Tuning an antibody Fv against a bacterial DUF4186 protein

The antibody covered a patch of helices and loops on a bacterial DUF4186 domain-containing protein, where aromatic side chains lay among lysines and arginines. All structures and binding effects described here came from computation, and none was measured in an experiment.

Target sequence: MANTRDEQNGQDEQRWIAETLERLSHSKFRARFVLSDKDRAYARAKGKTVINRHAHEMLRDRVGAAEPKNDGKQTPWRGHPVFTAQHATATCCRGCIEKWHHIVQGRELSDEEVNRLADLVMAWIERDLTHHPVQ

Starting antibody: VH: QITLKESGPTLVKPTQTLTLTCTVSGFSEDFPDVNWIRQPPGKALEWLGVIIDEDIKFYNAAFMSRLTITKDNSKNQVVLTMNNMDPVDTATYYCARGSEDGVEGYLDYWGQGTLVTVSS VL: DIQMTQSPSSLSASVGDRVTITCKASQDINYLVAWYQQKPGKAPKLLIYDASTRHTGVPDRFSGSGYGTDFTFTISSLQPEDIATYFCQQHYWRTLTFGQGTKLEIK

Predicted structure:
């Protein structure tokens, strides 16, 4: 019973990710982000499990608080695959998260919300890597 | 290739509003992201802000209460407006382009700069 | 905001010398440092970005290195046309910040 519920939640999340990436593709600003060659090499060298852990940590520690310290300034433009992905997926600050993902500002992100946003970030990274294979 | 040119030079009295125009030409595809930077005499460069799209702008928090950057696509111009000028705002003002790929933050093409003097 | 502290503030060297300028960030900025050359009365010119990547057309004698908080800019063999002020800049955070500059003179 728990496995069947987990399968339904996984299918619902994958649909939400696909729909969200489609909405983001209509934003000229969000659509122009790509990983640098250095960040792709880093993501490939570390592997999905490590990058996913980083995504959760960065979302929780940098934008997860009810009133994040220096909101928006704590997500760099580049230097880690997650940072670029946060800008591309509008998960880089609480204002962006509210506008694009309908999660209200002023309260701490729940663990479920952090997990959903991290999964979106990871999906964007994986798509970028797939479109730029190693030669 | 791409050329950026600031309007001016400009003399402004204290409390008045500064308006500077950056005219951009020679770009091959999309109109570039335009940054504004200033350099007070003998001091470090200060980044003021960037306009990426008509709806997407980022400002230096130290200036954002009196700073507005707008874009006039019909004239290939970006306009800086800065209210309540003070003698400490005397500086050379530059417009500059960032990288074409994403928002990189380094500035690869600069205008020649324009002197803005704020005095009574 | 990330502060960039540059040293030395000025320096004199002879043609052919190796010149080194350092820049320290107030917090970890990964490799996201740019270096600019500014000649008197002129706009800055980008030389290096991402700590070590030379911008197109920049001679091989200009190089950069560093990661984290400590960054180095080097001119391997100083030329007369290299008289200028050199600036570092972090491009890690949305608010860009610059070092105070190093004025380079030829003896």
């Amino acid at each position: 019973m728990a496995n069947t519920r987990d399968e339904q939640n996984g299918q619902d999340e994958q649909r939400w990710i696909a729909e969200t990436l489609e909405r983001l593709s209509h934003s000229k600003f969000r659509a122009r982000f790509v990983l640098s060659d250095k960040d792709r090499a880093y993501a490939r060298a570390k592997g999905k499990t490590v990058i996913n852990r980083h995504a959760h940590e960065m979302l929780r520690d940098r934008v997860g608080a009810a009133e994040p310290k220096n909101d928006g300034k704590q997500t760099p433009w580049r230097g880690h695959p997650v940072f670029t992905a946060q800008h591309a997926t509008a998960t880089c600050c609480r204002g962006c998260i509210e506008k694009w993902h309908h999660i209200v500002q002023g309260r701490e992100l729940s663990d479920e919300e952090v997990n959903r946003l991290a999964d979106l970030v990871m999906a964007w990274i994986e798509r970028d890597l797939t479109h730029h294979p190693v030669q | 290739q791409i050329t950026l040119k600031e309007s001016g030079p400009t003399l402004v009295k204290p409390t008045q509003t500064l308006t500077l125009t950056c005219t951009v030409s020679g770009f091959s595809e999309d109109f570039p992201d335009v940054n504004w930077i200033r350099q007070p005499p003998g001091k470090a460069l200060e980044w003021l802000g960037v306009i990426i799209d008509e709806d997407i702008k980022f400002y230096n928090a130290a200036f954002m209460s009196r700073l507005t950057i707008t874009k006039d696509n019909s004239k290939n111009q970006v306009v800086l407006t800065m209210n309540n000028m003070d003698p400490v705002d005397t500086a050379t003002y530059y417009c500059a382009r960032g990288s074409e790929d994403g928002v990189e933050g380094y500035l690869d093409y600069w205008g020649q700069g324009t002197l803005v003097t704020v005095s009574s | 905001d990330i502060q960039m502290t540059q040293s030395p503030s000025s320096l004199s060297a002879s043609v052919g010398d190796r010149v080194t300028i350092t820049c320290k960030a107030s917090q970890d900025i990964n490799y996201l440092v740019a270096w600019y050359q500014q000649k008197p009365g002129k706009a800055p010119k980008l030389l290096i970005y991402d700590a070590s990547t030379r911008h197109t057309g920049v001679p091989d004698r200009f190089s950069g290195s560093g990661y984290g908080t400590d960054f180095t800019f080097t001119i391997s063999s100083l030329q007369p046309e290299d008289i200028a002020t050199y600036f570092c800049q972090q491009h890690y955070w949305r608010t860009l910040t610059f070092g105070q500059g190093t004025k380079l003179e030829i003896k």

Residues were numbered sequentially along each chain, without an antibody numbering scheme. Each round was compared with the parent sequence, meaning the best design up to that point.

Round 1 made heavy-chain D53->I in CDR-H2, and predicted binding was improved. The aspartate had made no lasting contact, whereas isoleucine lay against target K28, F29 and R32. A branched hydrocarbon probably suited the phenyl ring and the aliphatic stems of the two basic residues. Neighbouring heavy-chain E54 gained packing and a hydrogen bond to the backbone of target K28, while heavy-chain F58 left target F29. The mutation was kept.

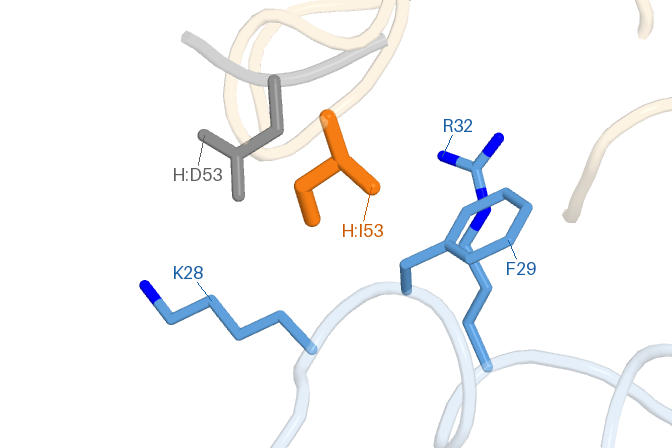
Heavy-chain D53->I beside target K28, F29 and R32, with the old side chain gray, the new one orange and target residues blue. Only one of the repeated predictions is pictured each time, with dashes for its possible hydrogen bonds; the discussion ignores those that don't recur across predictions.

Round 2 combined heavy-chain F58->A + heavy-chain G102->Q + light-chain Y31->E, and computed binding went down sharply. In the parent sequence, F58 rested on target W77, G102 grazed target R32, and Y31 hydrogen-bonded to target S36 and D39 while covering K38 and G79. The variant could not be placed reliably and was dropped. Glutamate near target D39 may have been repelled, but the three effects could not be separated.

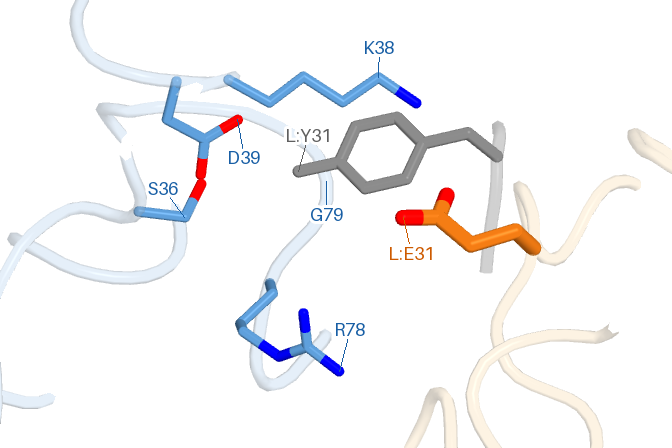
Light-chain Y31->E with target S36, K38, D39, R78 and G79.

In round 3, heavy-chain E54->H gave much lower predicted affinity and was discarded. The CDR-H2 glutamate had lain along target K28 and hydrogen-bonded to its backbone. Losing a negative charge beside that lysine was a plausible cause, although there was no dependable structure of the histidine variant to confirm it.

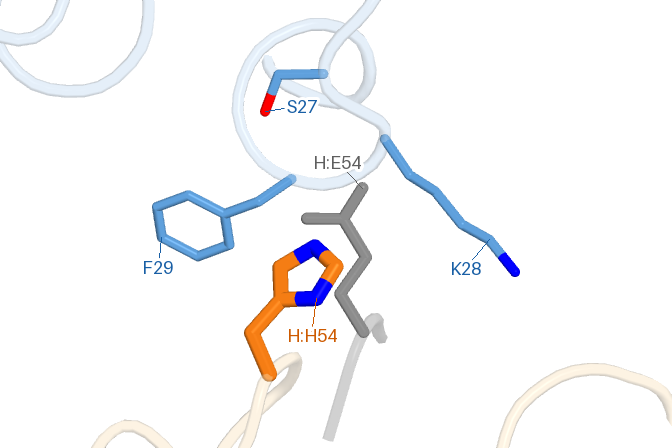
Heavy-chain E54->H with target S27, K28 and F29.

Round 4 introduced heavy-chain I56->K, also in CDR-H2, and the variant was predicted to bind worse. Both side chains touched target F29, but heavy-chain E54 lost its packing against target K28. Lysine was probably a poorer partner for a hydrophobic spot surrounded by positive charges, and isoleucine stayed.

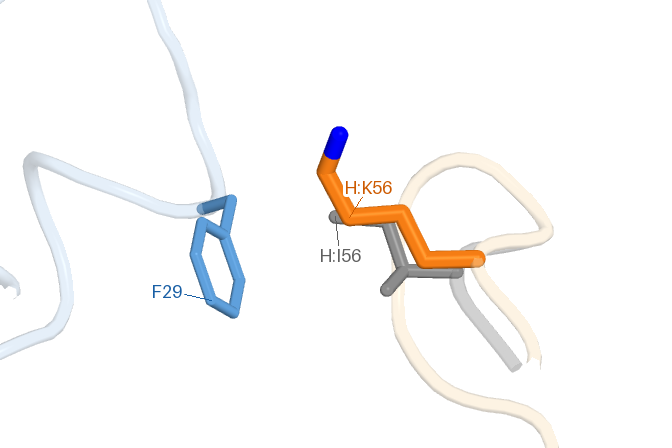
Heavy-chain I56->K with target F29.

With light-chain W93->K in round 5, predicted binding was greatly reduced. The CDR-L3 tryptophan had spread across target K73, Q74, T75 and P76. No trustworthy arrangement emerged for the lysine variant, which was set aside. It had exchanged a broad ring for a positive charge near target K73, and either change could have mattered.

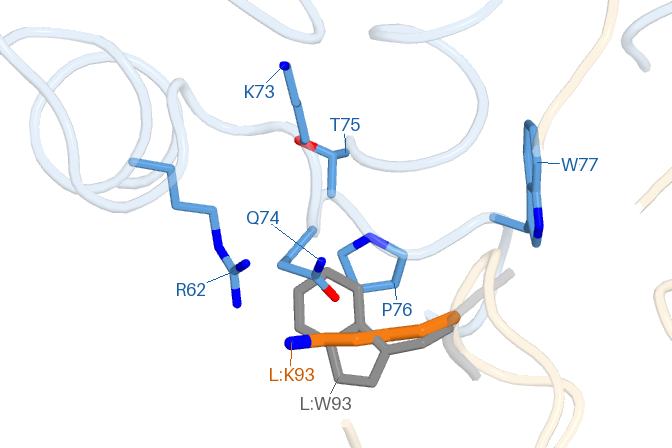
Light-chain W93->K with target R62 and the loop from K73 to W77.

Round 6 tested light-chain Y31->F + L32->Y + Y92->F, which scored far below the parent sequence in predicted binding. Beforehand, Y31 had hydrogen-bonded to target S36 and D39, L32 had leaned on target R78, and Y92 had met target P76 and F83 while pairing backbones with W77. Phenylalanine lacks tyrosine's hydrogen-bonding hydroxyl, and position 32 became bulkier. The complex was too uncertain to reveal new contacts, no single mutation could be blamed, and none was kept.

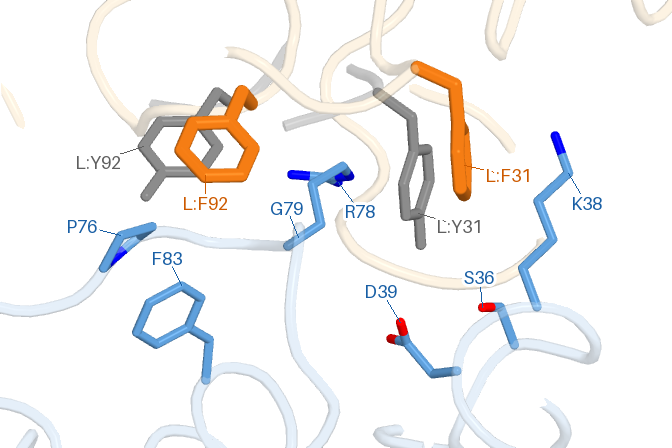
Light-chain Y31->F and Y92->F with target S36, D39, P76, F83 and their neighbours.

Round 7 made heavy-chain E104->I in CDR-H3, and computed binding went up. A salt bridge to target R78 gave way to packing on target W77. Covering the indole ring was apparently worth more than this ion pair, perhaps because charged groups pay a price for shedding water. I104 joined I53 in the parent sequence.

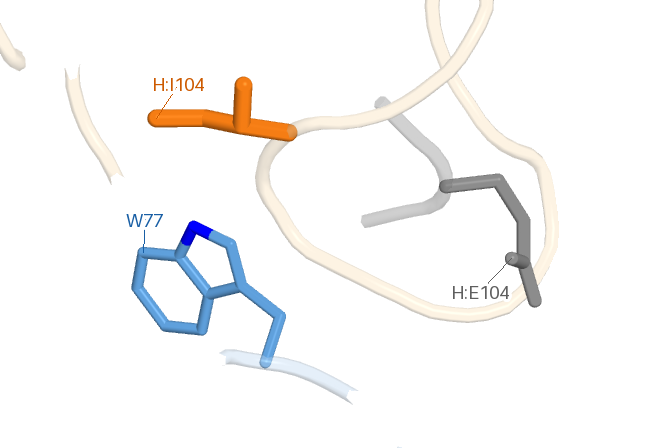
Heavy-chain E104->I with target W77, the old binder laid onto the new pose.

In round 8, light-chain L32->Y alone lowered predicted affinity. The tyrosine kept the contact with target R78 and reached G79, and the heavy chain gained some contacts. Within CDR-L1, however, light-chain N30 lost its hydrogen bond to the target G79 backbone, and light-chain Y31 lost those to target S36 and D39. The larger ring seemed to disturb its neighbours, and leucine was retained.

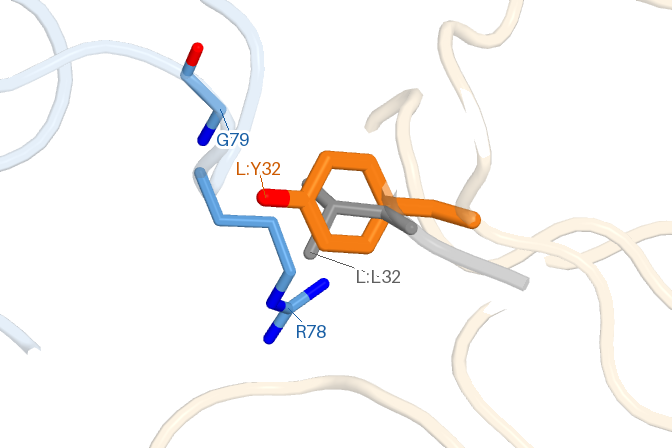
Light-chain L32->Y with target R78 and G79.

Heavy-chain V103->S, in round 9, left predicted binding essentially unchanged. The CDR-H3 valine had touched target F33 and W77, whereas serine lay against target R78 and hydrogen-bonded to it. Heavy-chain G102 lost its backbone hydrogen bond to target R32. Gains and losses may have cancelled, and the parent sequence stood.

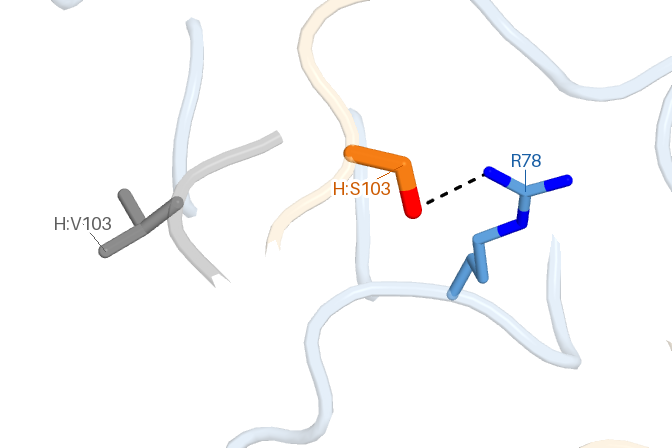
Heavy-chain V103->S with target R78, the old binder superimposed on the new pose.

Round 10 brought heavy-chain F58->N, and predicted affinity was about the same. Asparagine did not replace the ring's contact with target W77. At target K28, heavy-chain D30 gained a salt bridge as heavy-chain E54 lost its packing. The CDR-H2 ring thus appeared dispensable, though the mutation was not adopted.

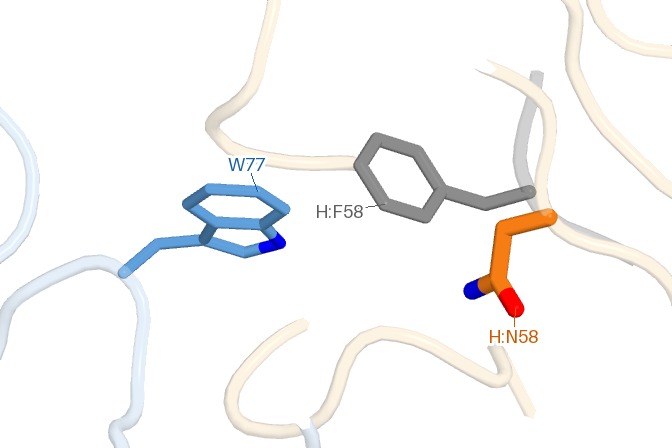
Heavy-chain F58->N with target W77.

After heavy-chain S99->G in round 11, computed binding hardly moved, and serine stayed. It had only brushed target R78, and glycine made no persistent contact. Further along CDR-H3, G102 lost its hydrogen bond to target R32 and V103 left target F33 and W77, suggesting that those contacts contributed little.

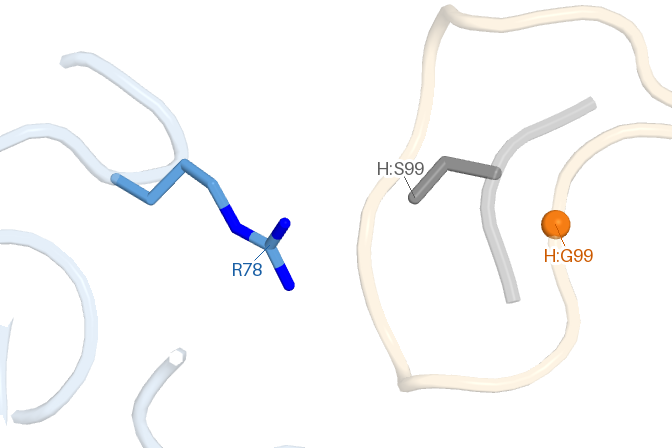
Heavy-chain S99->G with target R78.

Round 12 tried heavy-chain I52->L, which scored about level with the parent sequence and was not kept. Leucine met target F29 as isoleucine had, and light-chain R94 gained contact with target W77. The branching of this CDR-H2 side chain seemed unimportant.

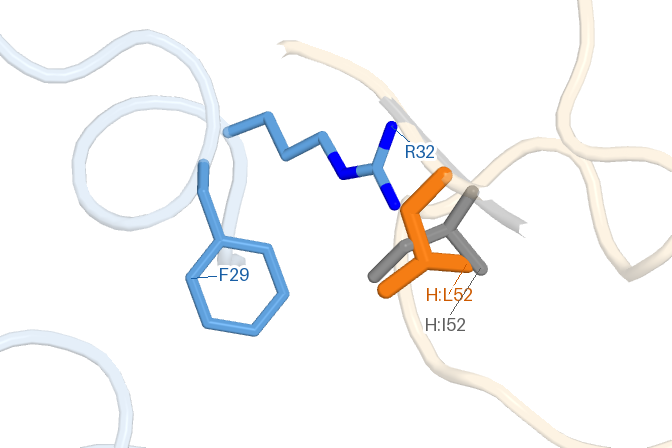
Heavy-chain I52->L with target F29 and R32.

Round 13 made heavy-chain I52->V, and the variant was predicted to bind about equally well. Valine still reached target F29, while contacts elsewhere were both gained and lost. All three aliphatic residues apparently served the same role, and isoleucine remained.

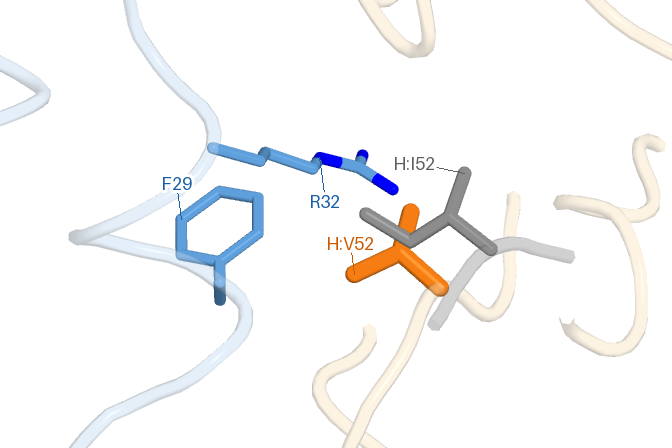
Heavy-chain I52->V with target F29 and R32.

In round 14, heavy-chain I53->D restored the starting residue, and predicted binding was reduced. Packing across target K28, F29 and R32 shrank to a glancing touch on K28. This agreed with round 1: even between basic residues, the position seemed to favor hydrophobic contact over negative charge. The reversal was rejected.

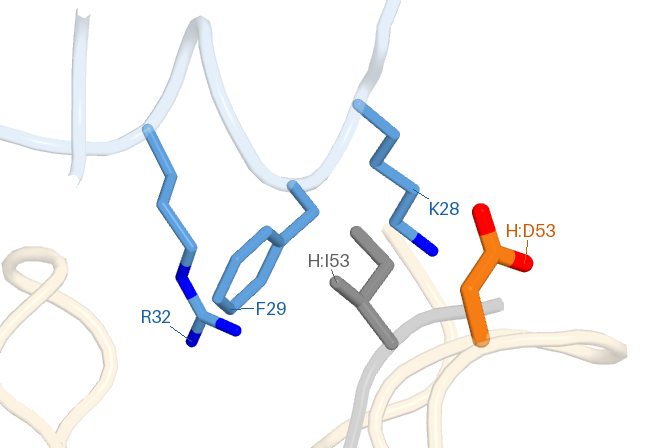
Heavy-chain I53->D with target K28, F29 and R32.

Round 15 combined heavy-chain F31->D + light-chain L32->V + light-chain W93->D, and predicted affinity was much higher. Heavy-chain position 31, in CDR-H1, had no stable contact before or after. V32 rested on target R78 as leucine had, and D93 only skimmed target W77, giving up the tryptophan's packing on target Q74 and P76. Nearby, light-chain Y31 gained a hydrogen bond to the target G79 backbone, light-chain D50 settled against target R78, and light-chain Y92 regained its backbone hydrogen bond with target W77. Heavy-chain I53 lost contact with target R32, and heavy-chain V103 with target F33 and W77.

The mutated residues' own contacts did not explain so large a gain. Smaller side chains may have let the light-chain loops seat more closely, and the added acids may have complemented the basic surface, which would also fit the result with lysine at light-chain position 93. No mutation could be credited alone, and all three were carried forward.

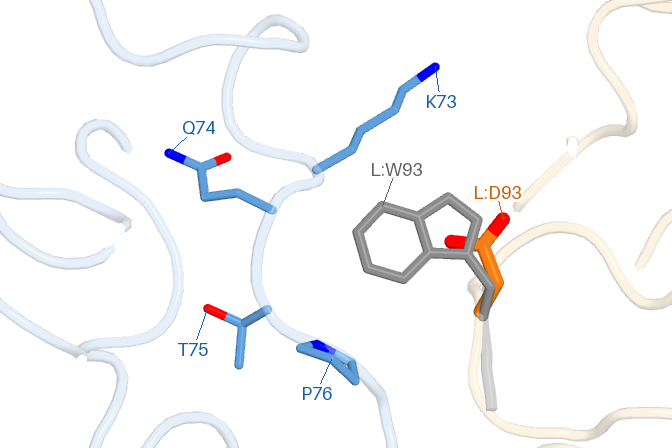
Light-chain W93->D with target K73, Q74, T75 and P76.

Round 16 introduced heavy-chain V103->L, and computed binding held roughly steady. Valine now lay against target R78, and leucine did likewise, although light-chain D50 lost its packing on that arginine. The extra carbon offered no evident advantage and was not retained.

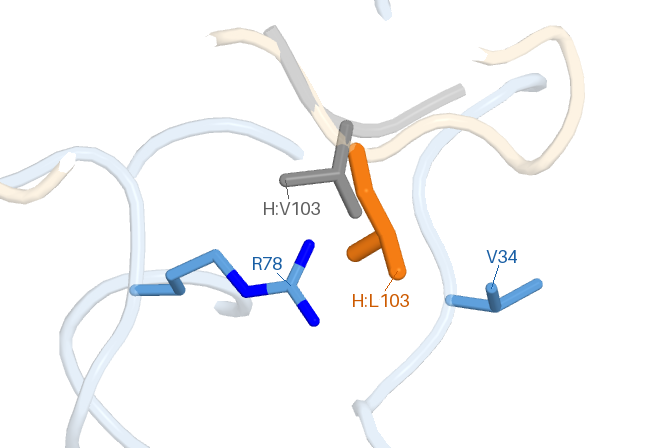
Heavy-chain V103->L with target V34 and R78.

The best design was the one from round 15, which was predicted to bind far better than the starting antibody and had a confidently modelled interface. It carried heavy-chain F31->D + D53->I + E104->I and light-chain L32->V + W93->D.

Final antibody: VH: QITLKESGPTLVKPTQTLTLTCTVSGFSEDDPDVNWIRQPPGKALEWLGVIIIEDIKFYNAAFMSRLTITKDNSKNQVVLTMNNMDPVDTATYYCARGSEDGVIGYLDYWGQGTLVTVSS VL: DIQMTQSPSSLSASVGDRVTITCKASQDINYVVAWYQQKPGKAPKLLIYDASTRHTGVPDRFSGSGYGTDFTFTISSLQPEDIATYFCQQHYDRTLTFGQGTKLEIK

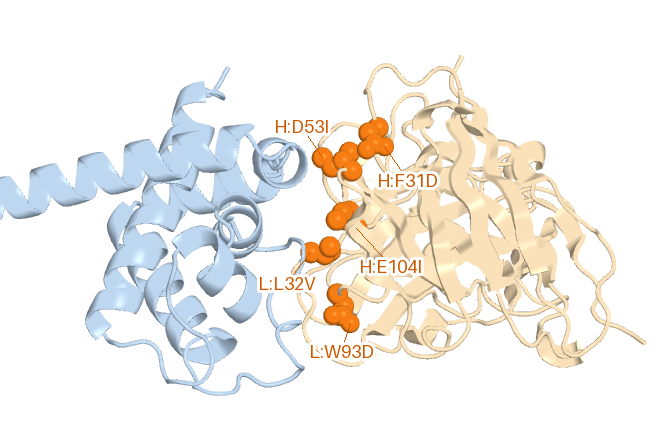
The whole final complex, with the target pale blue, the binder pale orange and side chains that differ from the start as orange spheres.

Overall, the predictions favored aliphatic side chains on the target's aromatic rings: heavy-chain I52, I53 and I56 around target F29, and heavy-chain I104 on target W77. Acids met the surrounding basic residues, with heavy-chain E54 at target K28, heavy-chain D33 at target R32, and heavy-chain D101 and light-chain D50 at target R78, though only E54 among these was varied. The favored light chain had Y31 hydrogen-bonded to target S36, D39 and G79, a compact aliphatic residue at position 32, and Y92 against target P76 and F83. Aspartates at heavy-chain 31 and light-chain 93 were supported only in combination with light-chain V32, while heavy-chain positions 52, 58, 99 and 103 tolerated the single substitutions tried. The predictions argued against lysine at heavy-chain 56 or light-chain 93, aspartate at heavy-chain 53, histidine at heavy-chain 54 and a bulky ring at light-chain 32, and, less directly, against replacing light-chain Y31.